Mutating a minibinder against a bacterial GIY-YIG domain protein

A methionine, one residue from the end of the chain, offered a flexible hydrophobic handle on the target, a bacterial GIY-YIG domain-containing protein.

Target sequence: MKKGGHVYIMANRYRGTIYIGVTSSLPHRVLQHRTGAGSDFCAQYGCDQLVLAERFNSIDEAIQREKQLKKWNRDWKIRLIEEQNPDWEDRFADLVML

Starting 71-residue minibinder: QKSIFNFKNIDARIEFPADRAIETLIEIIKKAKSPKADDEEAREDIINLIAKLIGLLLVLAEEIKKKKKAQ

Here is the predicted structure of the unmutated complex.
Amino acid sequence: MKKGGHVYIMANRYRGTIYIGVTSSLPHRVLQHRTGAGSDFCAQYGCDQLVLAERFNSIDEAIQREKQLKKWNRDWKIRLIEEQNPDWEDRFADLVML
Amino acid sequence: QKSIFNFKNIDARIEFPADRAIETLIEIIKKAKSPKADDEEAREDIINLIAKLIGLLLVLAEEIKKKKKAQ
Repeated sequence: MKKGGHVYIMANRYRGTIYIGVTSSLPHRVLQHRTGAGSDFCAQYGCDQLVLAERFNSIDEAIQREKQLKKWNRDWKIRLIEEQNPDWEDRFADLVML
Repeated sequence: QKSIFNFKNIDARIEFPADRAIETLIEIIKKAKSPKADDEEAREDIINLIAKLIGLLLVLAEEIKKKKKAQ
């Protein structure tokens, strides 16, 4: 059984403020953000909705992807989200149902 | 990946997350009883499963509330 990693994006509203993170424990990390115990940024701006997650076979690959995405301009990040989630729906329920 | 929001039947919206929660709890118990339960990786897995269970229970609570309003 291979432990993977995720790059994920939290948001506070449709095309709103976004937070990009990386984790090997996606349900746990997203729950922390939703309860205000995640990052100061997410707590300050209310980024409690999971709008995108990308799975990688290793945490190292996820870390490299996160670094890449953080260099992207906002329009590119919005396009990435809307490719799979055009309405920026909160995906937390879907995540925990896996 | 199918969203639970695609279910048309409100009873299925309760039953499915309830079944998943039971499965998740069973998995937690199995991992906690493993000889390797004290490994850092195993502890992280258990914590992640607990977070998943909490999430499932929150989903279930909301669907129960919706069912009561529909009655």

All structures and effects on binding described here came from a computer model, with no laboratory measurement behind them.

That methionine, target M97, initially touched binder I4, F16, P17 and L56, while binder R20 hydrogen-bonded to the target's terminal backbone. The binder's second helix ran across target P27, H28, L31, A93 and V96, and its D45 formed a salt bridge with target K3. Mutations were always made in the binder, on the best sequence so far, called the parent sequence.

1. F16Y, E41M and E44V left predicted binding unchanged. Y16 in the first helix lay against target M97 as phenylalanine had. In the second helix, M41 made fuller contact with target K3, while V44 remained peripheral. The parent sequence was kept.

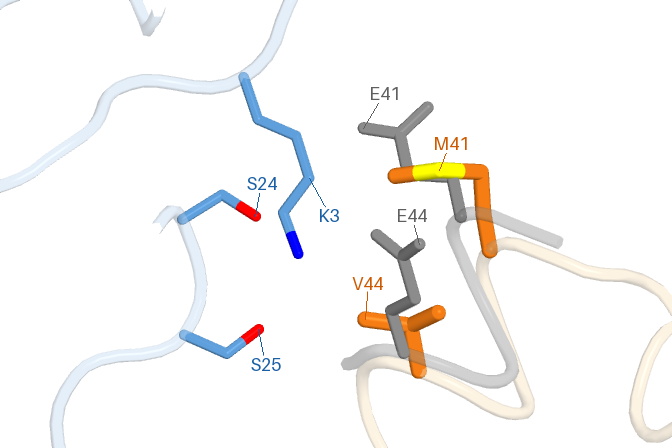
E41M and E44V near target K3, S24 and S25, with old side chains gray, new ones orange and target residues blue. Here and below, any dashes link polar atoms that lie close in one sampled model; the discussion ignores those that don't recur across predictions.

2. G55S reduced predicted binding. The second-helix glycine had only grazed target F92 and V96, and with serine the model could not place the binder reliably. A small polar side chain may have been enough to crowd this hydrophobic spot.

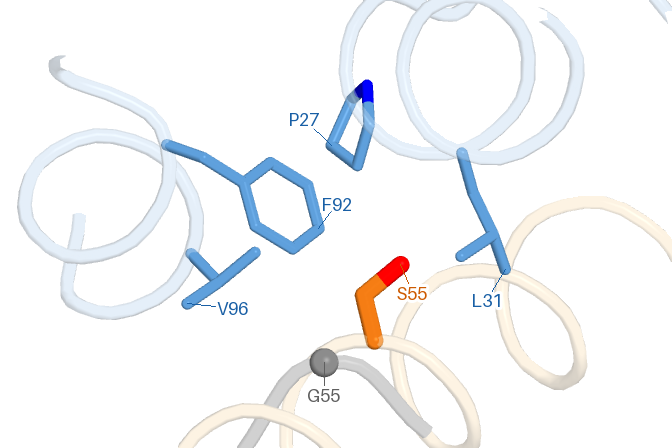
G55S with target P27, L31, F92 and V96.

3. E41D brought a predicted gain and became the parent sequence. The shorter acid still only brushed target K3, so its own contact did not explain the result. The binder shifted, however: its N-terminal K2 met target E54 and F56 and formed a backbone hydrogen bond with target R55, while binder F16 and N48 loosened from target M97 and P27, respectively.

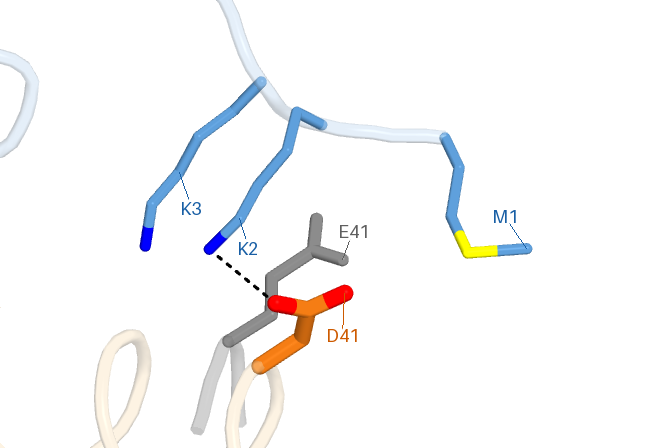
E41D beside target M1, K2 and K3.

4. K2R, S3A and I54R were predicted to be severely damaging, leaving no dependable binding mode. Binder K2 had held the new N-terminal contacts, S3 had been marginal, and I54 had rested on target L31. Putting a charge against that leucine was a plausible cause, although no mutation was tested alone.

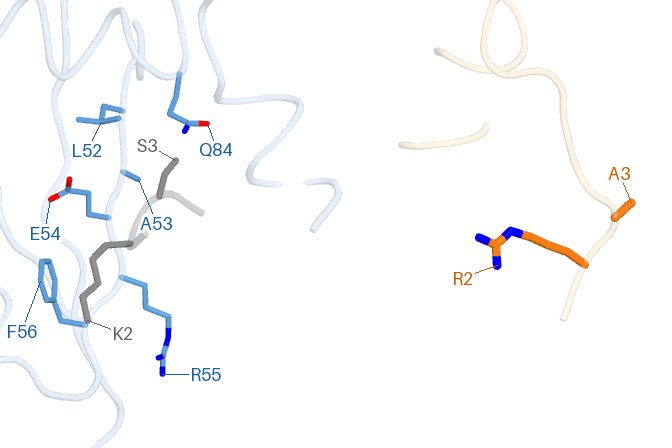
K2R and S3A overlaid on the parent's pose, with target L52, A53, E54, R55, F56 and Q84.

5. With K2N, E44L and N48T, predicted binding improved, and all three were carried forward. N2 kept the lysine's contacts and added a hydrogen bond to the backbone of target R55. T48 traded a hydrogen bond to target H28's backbone for one to S25 and leaned on P27, suiting a side chain with both hydroxyl and methyl groups. L44 gave up a salt bridge to target K3, which binder D41 now engaged more closely. Individual contributions remained unresolved.

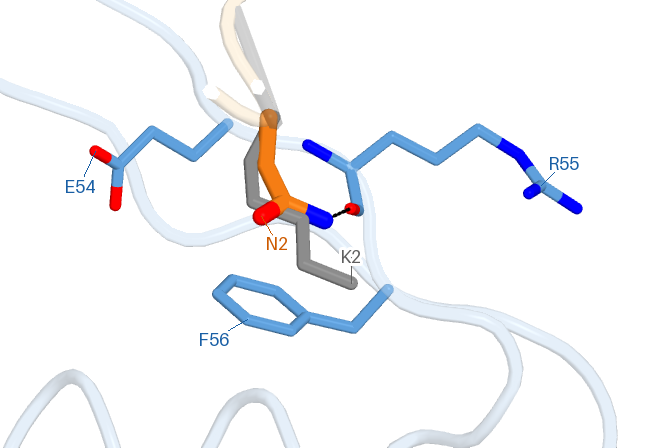
K2N alongside target E54, R55 and F56.

6. I22V was predicted to be tolerated, and the parent sequence stayed. Neither residue at this first-helix position touched the target consistently, so removing a methyl group had little to act on at the interface.

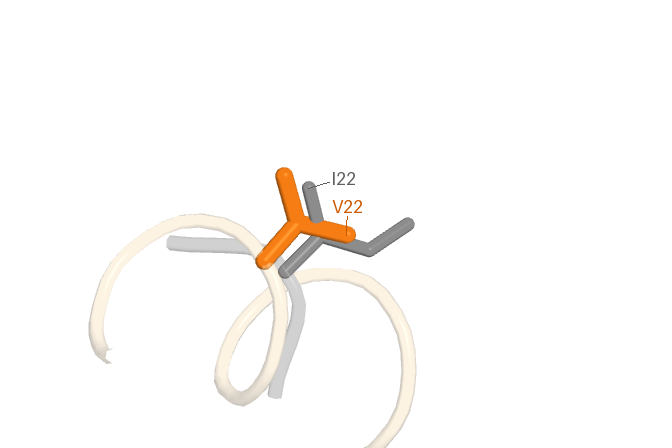
I22V, with no target residue near enough to draw.

7. A51G produced a predicted loss. The alanine's methyl group had sat against target P27 and H28, which glycine only skimmed. Binder K52 picked up contact with P27, but binder R20 lost its hydrogen bond to target L98. Poorer filling, or glycine's weaker helix propensity, could account for the loss.

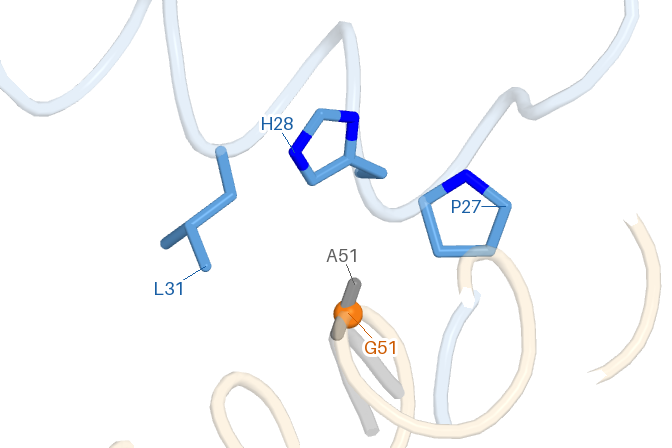
A51G facing target P27, H28 and L31.

8. E63A made no appreciable difference to predicted binding and was not adopted. This second-helix position had no lasting target contact before or after, suggesting that its charge was dispensable.

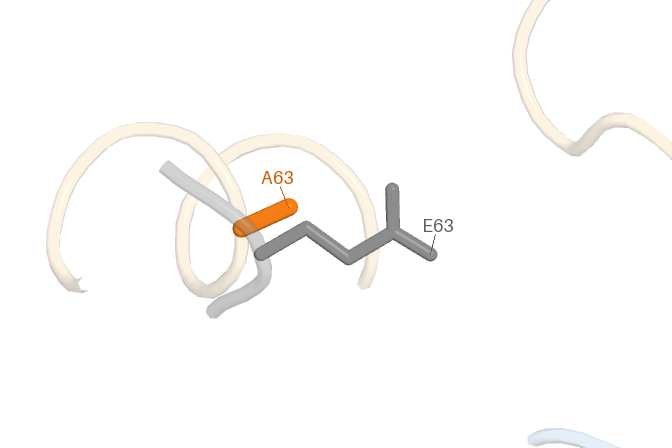
E63A, with no target residue within drawing range.

9. I10S, F16G and D41F together were predicted to be neutral, leaving the parent sequence in place. Binder I10 and F16 had been only lightly engaged, the former with target R91 and D94, the latter with M97. F41 lost the aspartate's salt bridge to target K3 but still lay against it, so that charge pair appeared nonessential here.

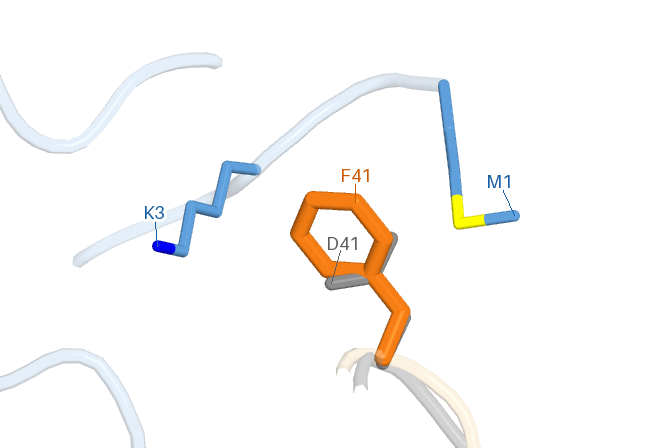
D41F next to target M1 and K3.

10. P17I, A32L and K65E gave a large predicted gain and formed the new parent sequence. I17 settled against target M97, which proline had only brushed, while positions 32 and 65 stayed clear of the target. The binder shifted: its N2 left target E54 and R55 for E89, and its S3 and the backbone of I4 hydrogen-bonded to target D94. Isoleucine may have improved both hydrophobic contact and the first helix's regularity, but its effect was not isolated.

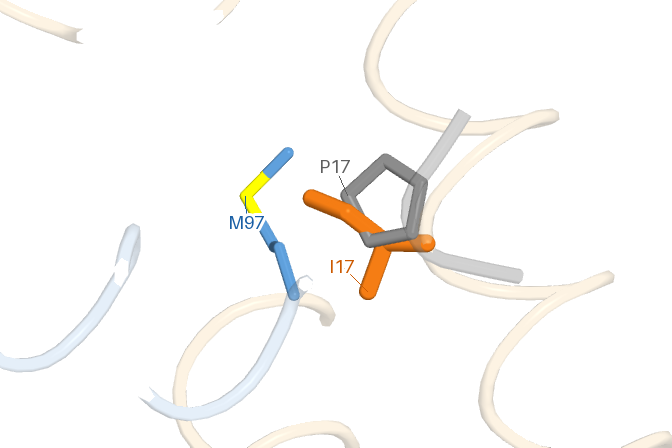
P17I against target M97.

11. Q1D, N6K and N9S left predicted binding about level and were set aside. D1 kept the backbone hydrogen bond to target E89, though it brought like charges together. Loop positions 6 and 9 stayed off the target, and binder N2 exchanged packing on target E89 for a hydrogen bond to R91.

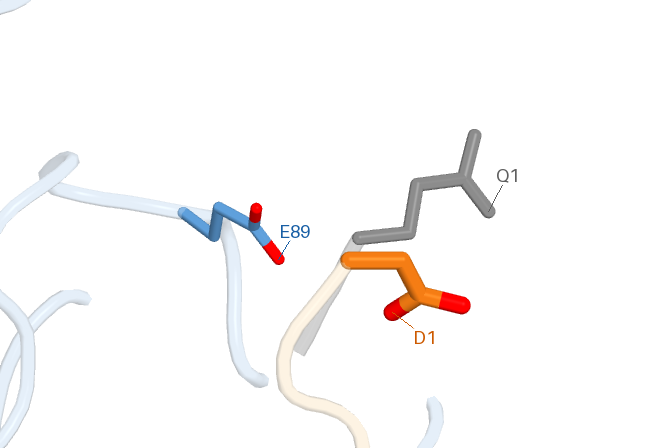
Q1D near target E89.

12. F16W, R20L and T48Q caused a large predicted loss, with no reliable placement of the binder. Tryptophan added bulk where F16 had met target M97, leucine could not supply R20's hydrogen bond to that residue's backbone, and glutamine lengthened a side chain fitted to target S25 and P27. Any of these could have contributed.

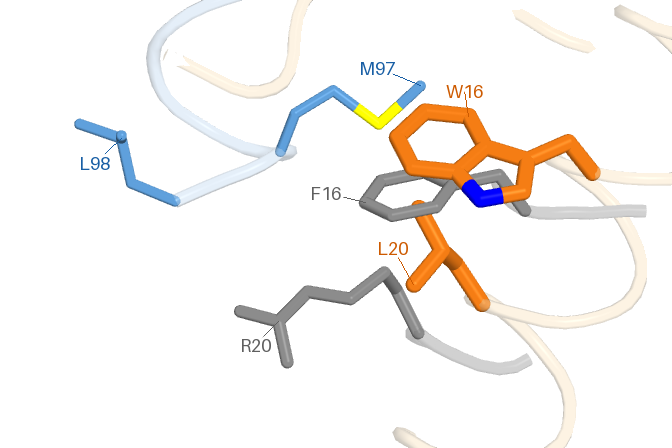
R20L and F16W with target M97 and L98.

13. After N2D, I54V and G55R, predicted binding fell sharply and the modelled complex became uncertain. D2 introduced an acid near target E89, and V54 shortened the side chain covering target L31. R55 put a large charged group near target F92 and V96, where even serine had been unfavorable, making it a likely contributor.

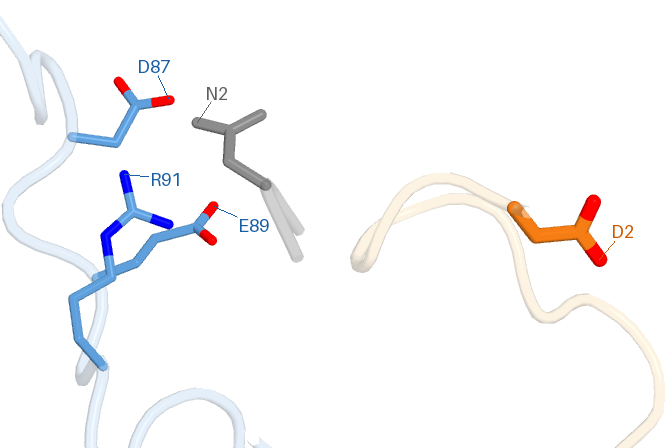
N2D overlaid on the parent's pose, with target D87, E89 and R91.

14. F5W, T48N and A51W were predicted to be highly damaging, and no convincing complex emerged. Binder F5 had nestled against target D94, M97 and L98, and A51 against P27 and H28, so tryptophan may have overfilled either space. The asparagine at 48 had been compatible with earlier predicted complexes, making it a weaker suspect.

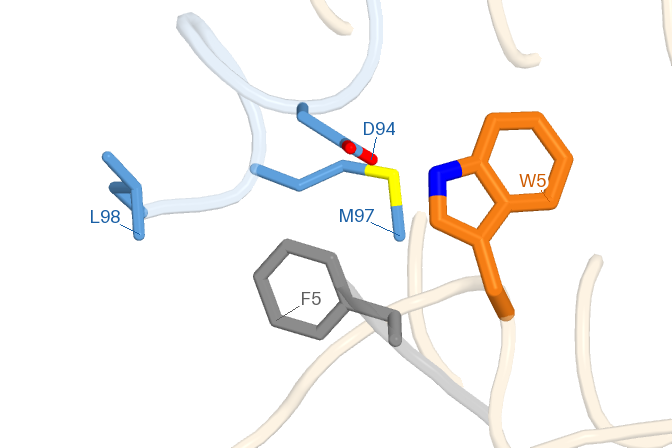
F5W overlaid on the parent's pose, with target D94, M97 and L98.

15. R20K, L56Y and L58I greatly reduced predicted binding, leaving the binder's position unresolved. Lysine kept R20's charge but not its hydrogen-bonding geometry toward target M97. Tyrosine was larger and more polar than the L56 that had covered target V96 and M97, while binder L58 had scarcely reached target L31. The first two mutations seemed likelier causes.

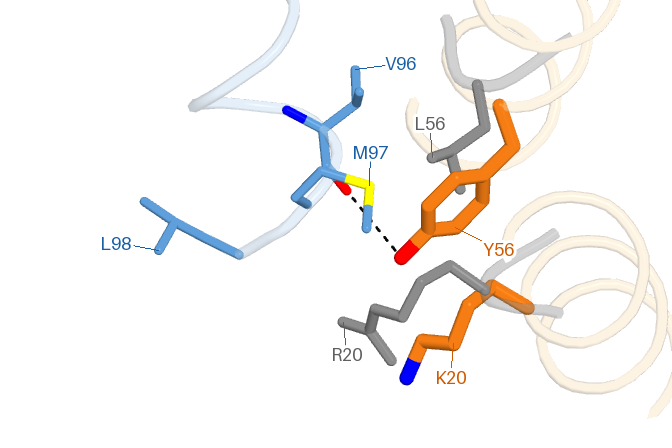
L56Y and R20K around target V96, M97 and L98.

16. A steep predicted loss followed R13F, A51I and L56A, and the model found no trustworthy arrangement. Binder R13 had lain along target M97. Isoleucine may have crowded target P27 and H28, while alanine probably left a gap over V96 and M97, but these effects could not be separated.

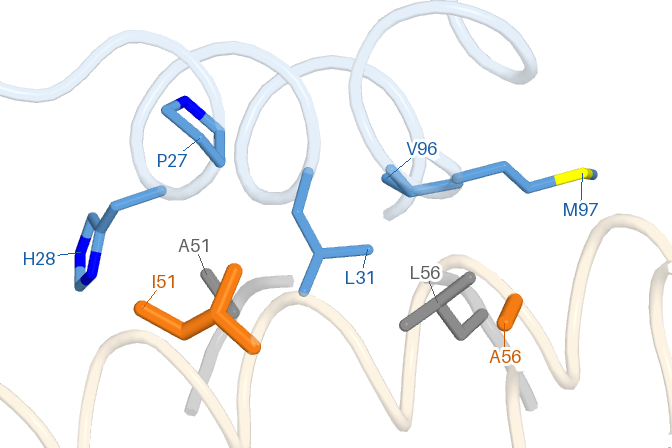
A51I and L56A with target P27, H28, L31, V96 and M97.

17. R13K was predicted to be tolerated, without displacing the parent sequence. Lysine lost the arginine's steady contact with target M97, and binder N2 no longer rested on target E89. Both contacts therefore appeared secondary.

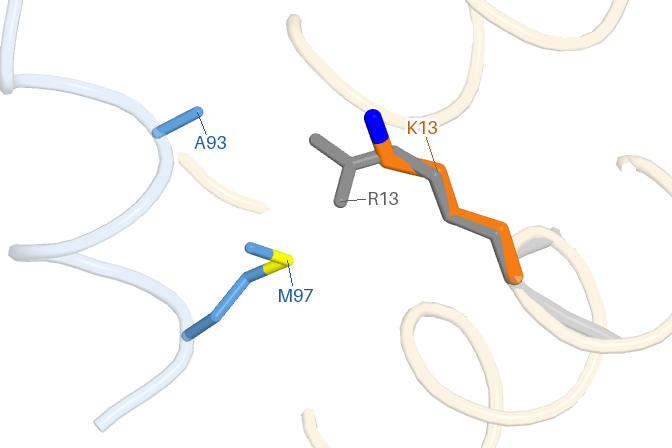
R13K near target A93 and M97.

Design 10 was the best overall, with a confidently modelled interface and much better predicted binding than the start. It carried K2N, P17I, A32L, E41D, E44L, N48T and K65E.

Final sequence: QNSIFNFKNIDARIEFIADRAIETLIEIIKKLKSPKADDEDARLDIITLIAKLIGLLLVLAEEIEKKKKAQ

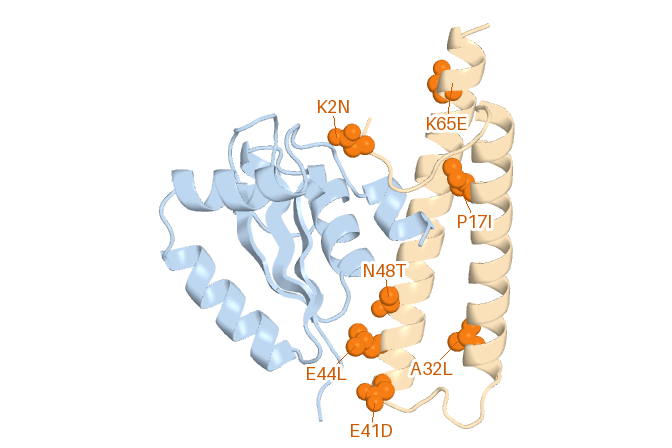
The final complex, with the target pale blue, the binder pale orange and side chains differing from the start as orange spheres.

The predictions favored a hydrophobic enclosure for target M97, built from binder F5, F7, F16, I17 and L56, with R20 and K52 hydrogen-bonding to the target's terminal backbone. Along the second helix, they favored a compact hydroxyl-bearing residue at 48 for target S25 and P27, alanine at 51 against P27 and H28, glycine at 55, and aliphatic residues at 47, 54, 56 and 59 over target H28, L31, V96 and A93. Polar contacts completed the interface, linking the binder's N-terminus to target E89, R91 and D94, and binder D45 to target K3.

The clearest things to avoid were glycine at binder position 51 and serine at 55, each predicted to be damaging alone. Bulky replacements at 5, 51 and 55, and departures from R20, I54 or L56, also accompanied large predicted losses, though only in combinations. Positions 13, 22 and 63 accepted the single mutations tried with little predicted effect.